# Design review: a two-helix minibinder against ribosomal protein uS15c

The target is small ribosomal subunit protein uS15c, a largely helical protein that binds ribosomal RNA. The binder is a 74-residue minibinder. Every structure and every verdict here is computed, not measured in a laboratory.

Target sequence: MIKNLSVRPSLIPREQRGSVESQVCYLTGRIKRLTEHLDLHGRDYSSQRGLWKIVGKRKRLLIYLFKKDRLRYKSLIGQLDMRGPR

Starting design: MNKRRLRRAERLYRQRADIIRDFKNEIELLKASGKGDSSIVKILERVLDILEKRLRSFRRYIERLRAEAEEESG

Modelled complex:
């Protein structure tokens, strides 16, 4: 069992090594779970608002990584595909 | 009143439409890279379907706000 960061990931201006990738992976899992929830509970407007927010945050991180380091971006995209359902 | 609510709703609509556009672009990139059958693409396509349905419902709400604003102005 791996303890994730207990330190708040409050900022990305001084990117910690791998922190963008970790956040994208986390948000992708959150998006998957929230989408499954909304398939069953389509009128949960609080969760719908949450989905808009986390999709937007995930996309901004992906855009950042693409501009900053194309190799890390490509590696991350491949990892997302290989992670399987959680 | 209604005009302020309408302007806020229109800004939110544009923000959400941009999110959808960017999301579609990501899906197309994954498909172009040979990942079209992957579980991640299936998940993202489901997300897109949900978000597009919500945006259409939100657009109908905005249309009602516009009609109300015209009635007050006329």
């Amino acid at each position: 069992m791996i303890k994730n960061l207990s330190v708040r990931p409050s900022l990305i201006p001084r990117e910690q090594r791998g922190s963008v990738e970790s956040q994208v992976c986390y948000l992708t899992g959150r998006i998957k779970r929230l989408t499954e929830h909304l398939d069953l509970h389509g009128r949960d407007y609080s969760s719908q608002r949450g989905l808009w927010k986390i999709v937007g945050k995930r996309k901004r991180l992906l855009i950042y990584l693409f501009k900053k380091d194309r190799l890390r971006y490509k590696s991350l995209i491949g990892q997302l595909d290989m992670r399987g359902p959680r | 009143m209604n005009k302020r609510r309408l302007r806020r709703a229109e800004r939110l609509y544009r923000q959400r439409a941009d999110i959808i556009r960017d999301f579609k672009n990501e899906i197309e990139l994954l498909k172009a890279s040979g990942k079209g059958d992957s579980s991640i693409v299936k998940i993202l396509e489901r997300v897109l379907d949900i978000l597009e349905k919500r945006l259409r419902s939100f657009r109908r709400y905005i249309e009602r706000l516009r009609a109300e604003a015209e009635e007050e102005s006329g």

The starting design lays two helices, joined by a short loop, against the target. On binder helix 1, Arg16, Ile19 and Ile20 lie against target Trp52, Asp22 against Lys59, Phe23 against Val55, and Leu30 against Ile77. Binder Glu26 forms a salt bridge with target Arg58. In the loop, binder Lys35 and Ser38 reach target Asp81 through a salt bridge and a hydrogen bond. On binder helix 2, Ile40 touches Asp81, Ile43 meets Lys32, and Arg46, Val47 and Ile50 line up along Thr35. Binder Leu51 sits among target Leu51, Trp52 and Val55, with Arg54 beside Gln48.

Each round below is compared with the incumbent, the best design so far. Mutations are carried forward only when they replace it.

## Glu26 to Phe, Leu29 to Lys

With both mutations on helix 1, the variant is expected to be a much weaker binder, and the incumbent stays. Glu26 held target Arg58 by a salt bridge, while Leu29 only grazed Tyr73. The model finds no placement it trusts for the variant, so its new contacts cannot be read. Losing the acid opposite Arg58 may contribute, but the two changes are not separated.

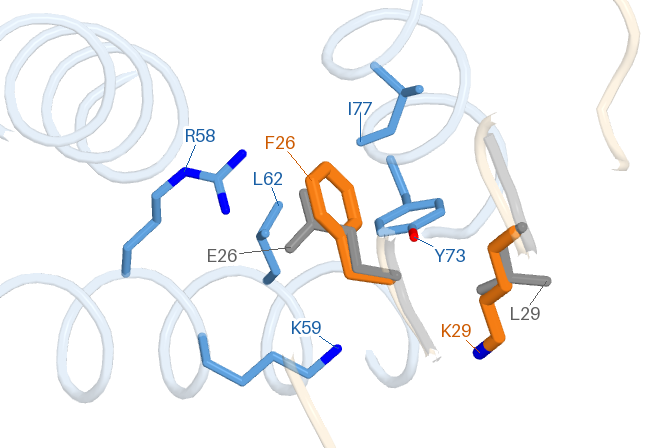
Glu26 to Phe and Leu29 to Lys, laid onto the earlier pose: old side chains gray, new ones orange, target Arg58, Lys59, Leu62, Tyr73 and Ile77 blue. These views use one predicted model apiece and draw its polar contacts as dashes; the description keeps to bonds found in a majority of the models.

## Arg16 to Ile, Asp22 to Met

This helix 1 pair also underperforms by a wide margin in silico, leaving the incumbent in place. Arg16 lay against target Trp52 and Asp22 against Lys59. Again no trustworthy placement emerges. Both mutations swap a charged side chain for a greasy one, and nothing here shows which matters more.

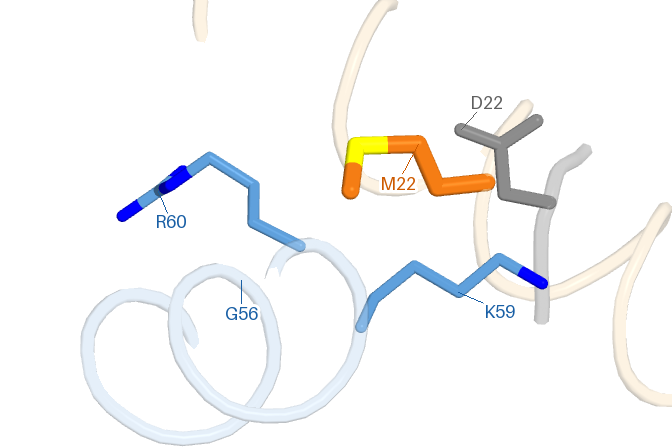
Asp22 to Met, with target Gly56, Lys59 and Arg60.

## Glu26 to Trp, Arg54 to Gly

One mutation on each helix, and together they are expected to give a far weaker binder; the incumbent stands. Trp26 gives up the salt bridge with target Arg58 and rests on Met82 instead. Gly54, with no side chain, only brushes Gln48. Elsewhere, Asp22 loses Lys59, Ser38 loses its hydrogen bond to Asp81, and Arg46 loses Thr35, though Ile50 gains target Leu38. The losses probably outweigh the gains, but the blame cannot be divided.

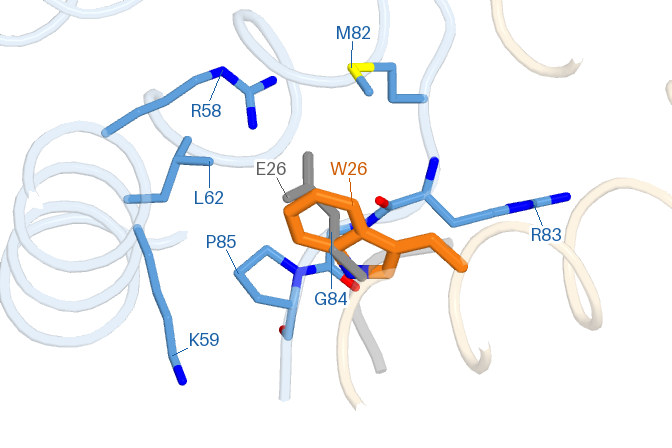
Glu26 to Trp, with target Arg58, Lys59, Leu62, Met82, Arg83, Gly84 and Pro85.

## Lys35 to His, Ser38 to Glu

These two loop mutations underperform in silico, and the incumbent is kept. Lys35 formed a salt bridge with target Asp81, and Ser38 a hydrogen bond to the same residue. His35 now scarcely reaches Asp81, while Glu38 sits against it, acid beside acid. That repulsion is a likely part of the problem, alongside the lost salt bridge.

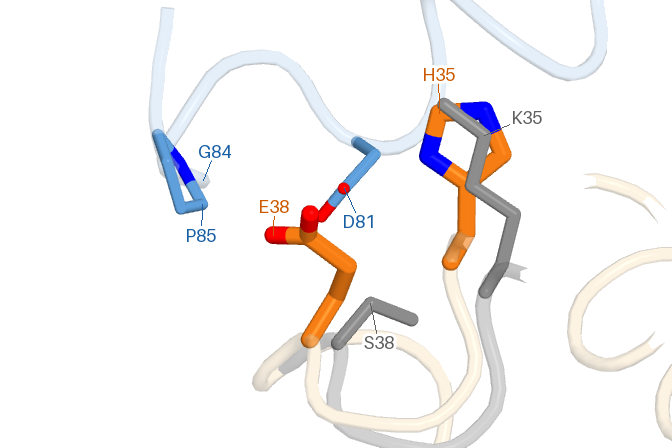
Lys35 to His and Ser38 to Glu, with target Asp81, Gly84 and Pro85.

## Arg16 to His

This single mutation on helix 1 is expected to make a far weaker binder, so Arg16 remains. Both side chains lie against target Trp52. The listed differences are small: Val47 loses target Ile31 and Ile50 picks up Leu38. The contacts do not explain so large a drop.

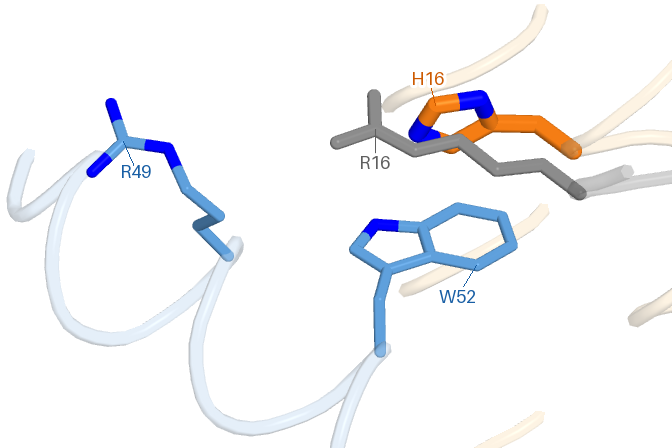
Arg16 to His, with target Arg49 and Trp52.

## Asp22 to Phe

Swapping this helix 1 acid for an aromatic ring outperforms the incumbent in silico, and Phe22 is carried forward. Asp22 touched only target Lys59. Phe22 keeps that neighbor and adds Leu62 and Ile63, while Ile19 gains Val55. A large greasy ring probably suits Leu62 and Ile63 better than a small charged group does.

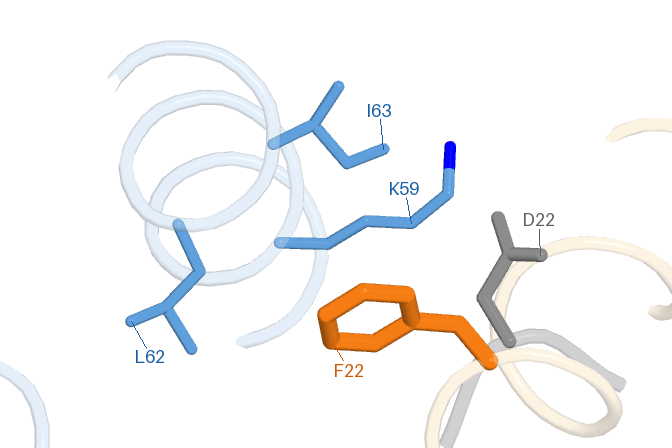
Asp22 to Phe, with target Lys59, Leu62 and Ile63.

## Glu26 to Tyr

Tested alone on the new incumbent, this helix 1 mutation is expected to weaken binding greatly; Glu26 stays. The acid's salt bridge with target Arg58 disappears, and Tyr26 lies against Ile77 instead. An uncharged ring cannot replace the charge pairing, which is the likeliest reason for the fall.

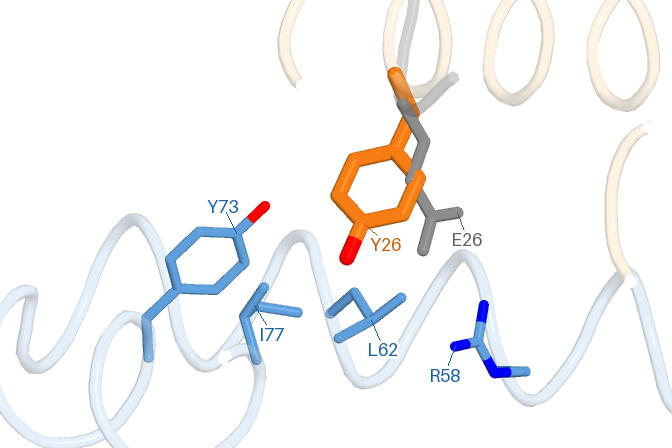
Glu26 to Tyr, with target Arg58, Leu62, Tyr73 and Ile77.

## Leu29 to Ile, Ile43 to Leu

This pair, one mutation per helix, is expected to be a stronger binder and becomes the incumbent. The mutated positions change little: residue 29 still grazes target Tyr73, and residue 43 still lies against Lys32. The gains appear in and beside the loop, where Lys35 hydrogen-bonds to the backbone of Gly78 and Ser39 hydrogen-bonds to Asp81. Those new bonds may help, but neither mutation can claim the credit.

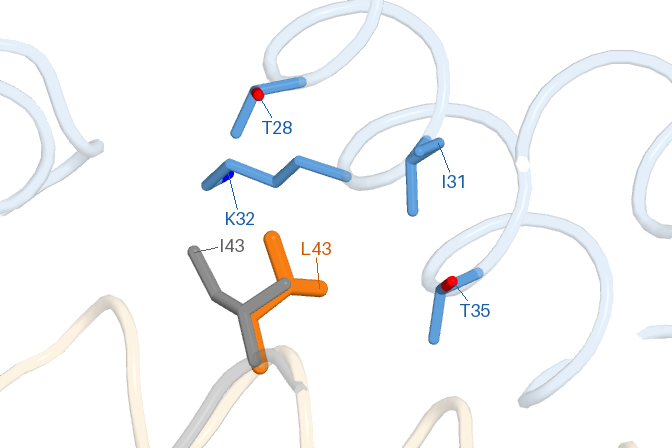
Ile43 to Leu, with target Thr28, Ile31, Lys32 and Thr35.

## Phe23 to Leu, Ser33 to Met

Both on helix 1, these mutations outperform the incumbent in silico and are carried forward together. Leu23 keeps the contact with target Val55 that Phe23 had. Ser33 had no steady target partner, whereas Met33 lightly touches Lys74, Ile77 and Gly78, and Lys35 now also lies against Gly78. The extra greasy contact from Met33 is a plausible benefit, though the pair was not split.

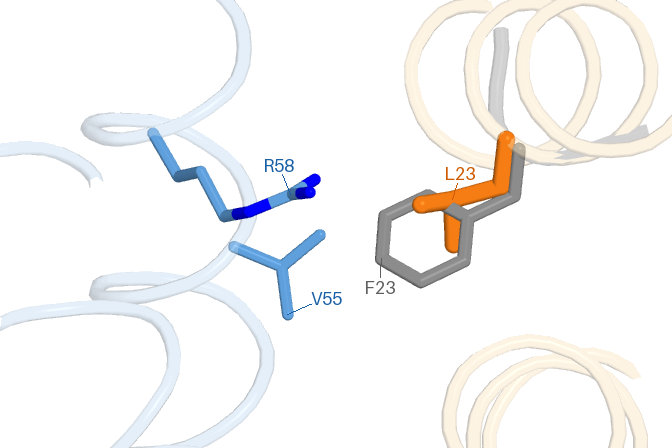
Phe23 to Leu, with target Val55 and Arg58.

## Ile19 to Trp

This helix 1 mutation underperforms in silico, and Ile19 is retained. Ile19 touches target Trp52, Val55 and Gly56. Trp19 keeps Trp52 and Gly56 but exchanges Val55 for Lys59, while Ile50 gains target Leu38. The much bulkier side chain may fit this spot less well, even with as many neighbors.

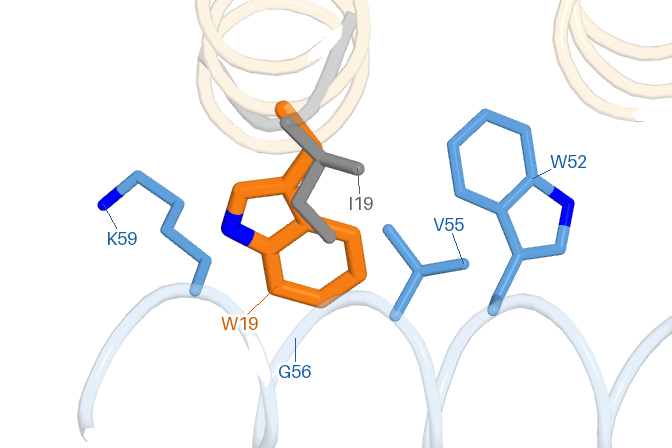
Ile19 to Trp, with target Trp52, Val55, Gly56 and Lys59.

## Ser39 to Ala, Ala69 to Val

With both mutations on helix 2, predicted binding is essentially unchanged, and the incumbent stays. Ser39 hydrogen-bonds to target Asp81 through both its backbone and its side chain; Ala39 only skims that residue. Residue 69 has no steady target contact before or after. The Ser39 bonds therefore seem to carry little weight in the prediction, unless Val69 offsets their loss.

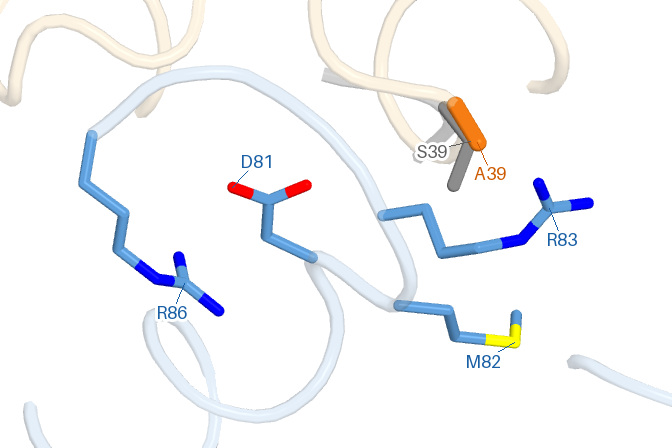
Ser39 to Ala, with target Asp81, Met82, Arg83 and Arg86.

## Arg54 to Glu

Reversing the charge here on helix 2 leaves expected binding about level, so Arg54 is kept. Arg54 hydrogen-bonds to target Gln48 and lies against Gln48 and Trp52. Glu54 stays beside both but hydrogen-bonds to Trp52 instead. One polar contact replacing another is a reasonable explanation for the tie.

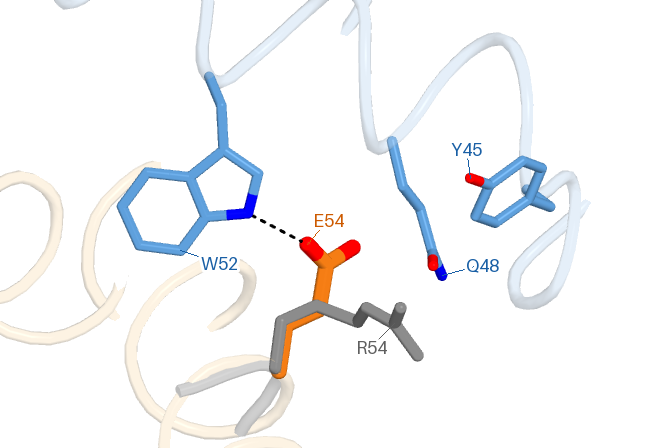
Arg54 to Glu, with target Tyr45, Gln48 and Trp52.

## Leu23 to Trp, Ile40 to Val

This cross-helix pair is expected to be a weaker binder, and the incumbent holds. Trp23 keeps target Val55 and adds Arg58; Val40 keeps Leu80 and Asp81. However, Leu43 loses target Ile31 and Thr35. The bulk of Trp23 may disturb the fit, but this pairing cannot prove it.

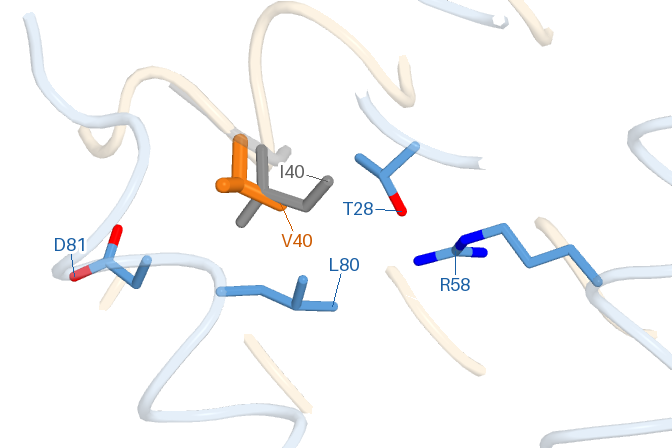
Ile40 to Val, with target Thr28, Arg58, Leu80 and Asp81.

## Leu12 to Thr, Ile40 to Asn

One mutation on each helix, and the result roughly matches the incumbent in silico, which remains. Residue 12 has no steady target contact in either version. Asn40 still lies against target Leu80 and Asp81, although Ser39 loses both hydrogen bonds to Asp81. Retained contact at position 40 may be why little changes.

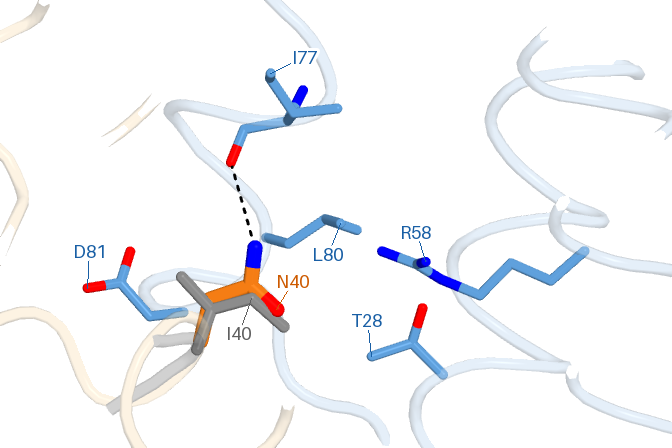
Ile40 to Asn, with target Thr28, Arg58, Ile77, Leu80 and Asp81.

## Glu26 to Gln, Leu51 to Tyr

This pair, split across the helices, underperforms heavily in silico, and neither mutation is kept. Gln26 replaces the salt bridge to target Arg58 with a hydrogen bond. Tyr51 still lies against target Leu51 and Trp52 and adds a hydrogen bond to the backbone of Trp52. Near the loop, Lys35 gains a salt bridge with Asp81 as Ser39 loses its hydrogen bonds there. Loss of charge at position 26 is one candidate cause; the larger ring at 51 is another.

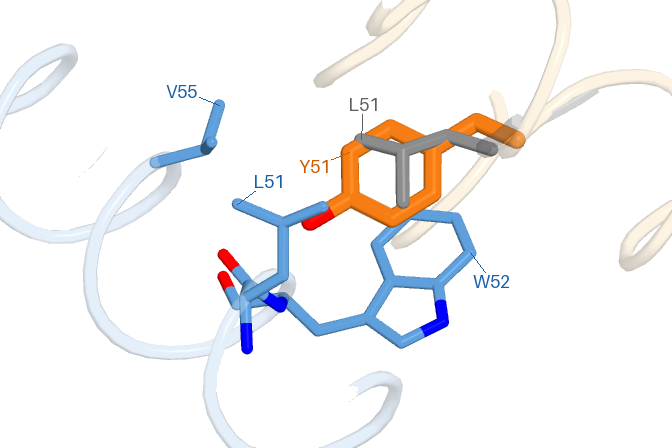
Leu51 to Tyr, with target Leu51, Trp52 and Val55.

## Leu51 to Asp

Alone on helix 2, this mutation is expected to make a far weaker binder, and Leu51 stays. Binder Leu51 lies against target Leu51 and Trp52, but Asp51 only grazes Trp52. The whole pose shifts, with Ile20 losing Trp52 and Ile40 losing Leu80. A charged group is probably a poor match for this greasy patch.

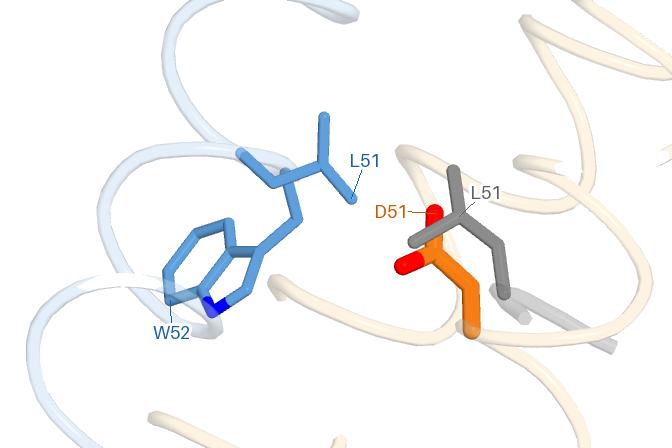
Leu51 to Asp, with target Leu51 and Trp52.

## Phe22 to Leu, Met33 to Phe

These two helix 1 mutations underperform in silico, so the incumbent is unchanged. Leu22 keeps target Lys59 but loses Leu62 and Ile63. Phe33 settles firmly against Ile77 while giving up the light touches on Lys74 and Gly78. The smaller side chain at 22 is a likely weakness, though Phe33 could share the blame.

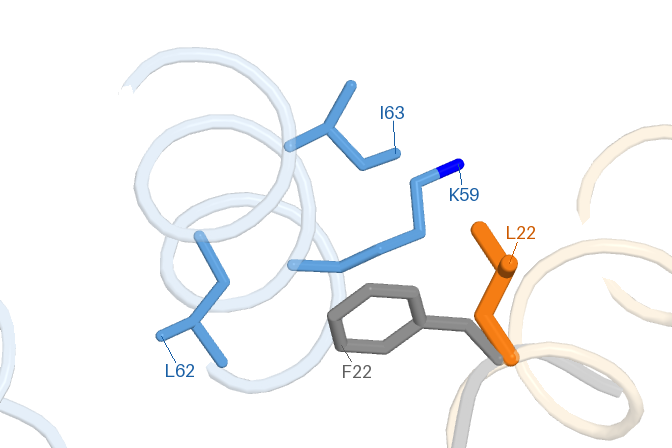
Phe22 to Leu, with target Lys59, Leu62 and Ile63.

## Leu30 to Phe, Ile40 to Val

This pair, one mutation per helix, performs on a par with the incumbent in silico and is not adopted. Phe30 lies against target Ile77 just as Leu30 does, while Val40 makes only light contact with Leu80 and Asp81. Lys35 moves from Gly78 to Asp81, and Ser39 loses its hydrogen bonds to Asp81. Greasy side chains remain at both mutated positions, which may explain the small effect.

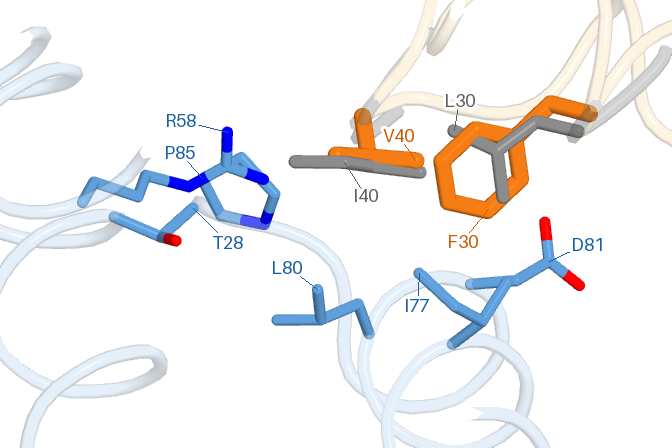
Leu30 to Phe and Ile40 to Val, with target Thr28, Arg58, Ile77, Leu80, Asp81 and Pro85.

## Arg54 to His

This helix 2 mutation also leaves expected binding about the same, and Arg54 remains. His54 stays against target Gln48 and Trp52, trading the hydrogen bond to Gln48 for one to Trp52. As with Glu54, a polar side chain that keeps both neighbors appears sufficient.

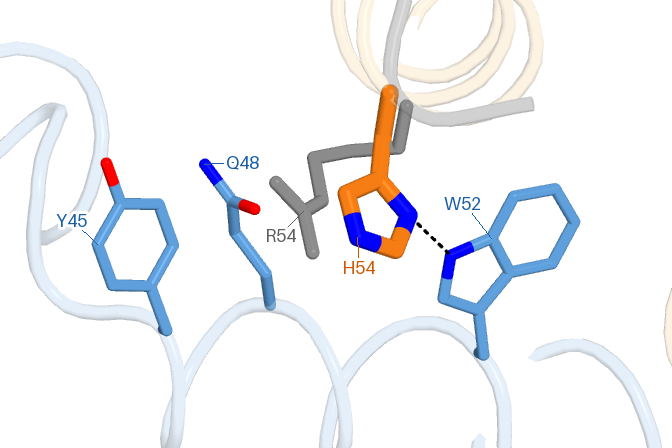
Arg54 to His, with target Tyr45, Gln48 and Trp52.

## The design that stands

The best design carries Phe22, Leu23, Ile29, Met33 and Leu43, and is expected to be a far stronger binder than the starting design.

Final design: MNKRRLRRAERLYRQRADIIRFLKNEIEILKAMGKGDSSIVKLLERVLDILEKRLRSFRRYIERLRAEAEEESG

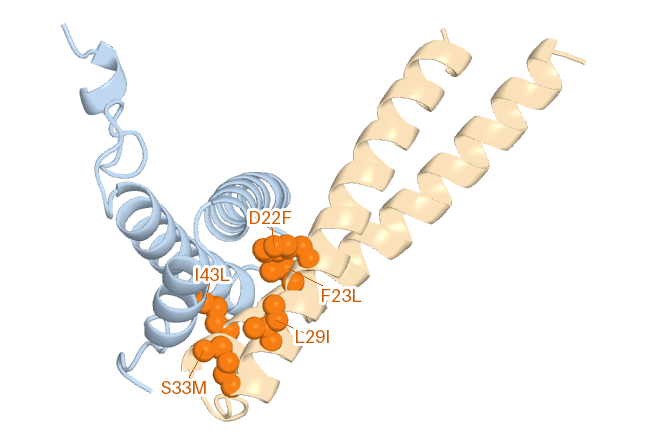
The whole final complex, target pale blue and binder pale orange, with side chains that differ from the start as orange spheres.

## What this target wants from a binder

The predictions favor an acid at binder position 26, facing target Arg58. Tyr alone is costly there, and Phe, Trp and Gln all appear in much weaker pairs. They also favor Arg16 beside Trp52: His alone fails badly, for reasons the contacts leave open.

Greasy side chains suit the middle of the interface, but size matters. Phe22 reaches target Leu62 and Ile63 and is the one improvement isolated as a single mutation. Ile19 is preferred to Trp beside Trp52 and Val55. Leu51 belongs against target Leu51 and Trp52; Asp is clearly unfavorable, while Tyr was tested only alongside Gln26. Leu23 came in with Met33, so its own contribution is uncertain, as is the harm from Trp23.

Near target Asp81, avoid adding an acid: Glu38 appears in a weaker pair, though His35 came with it. Positions 39 and 40 look more forgiving, with Ala39 and with Val40 or Asn40 each appearing in a pair that holds level. Position 54 accepts Arg, Glu or His, provided the side chain stays beside Gln48 and Trp52; Gly54 was tried only with the damaging Trp26.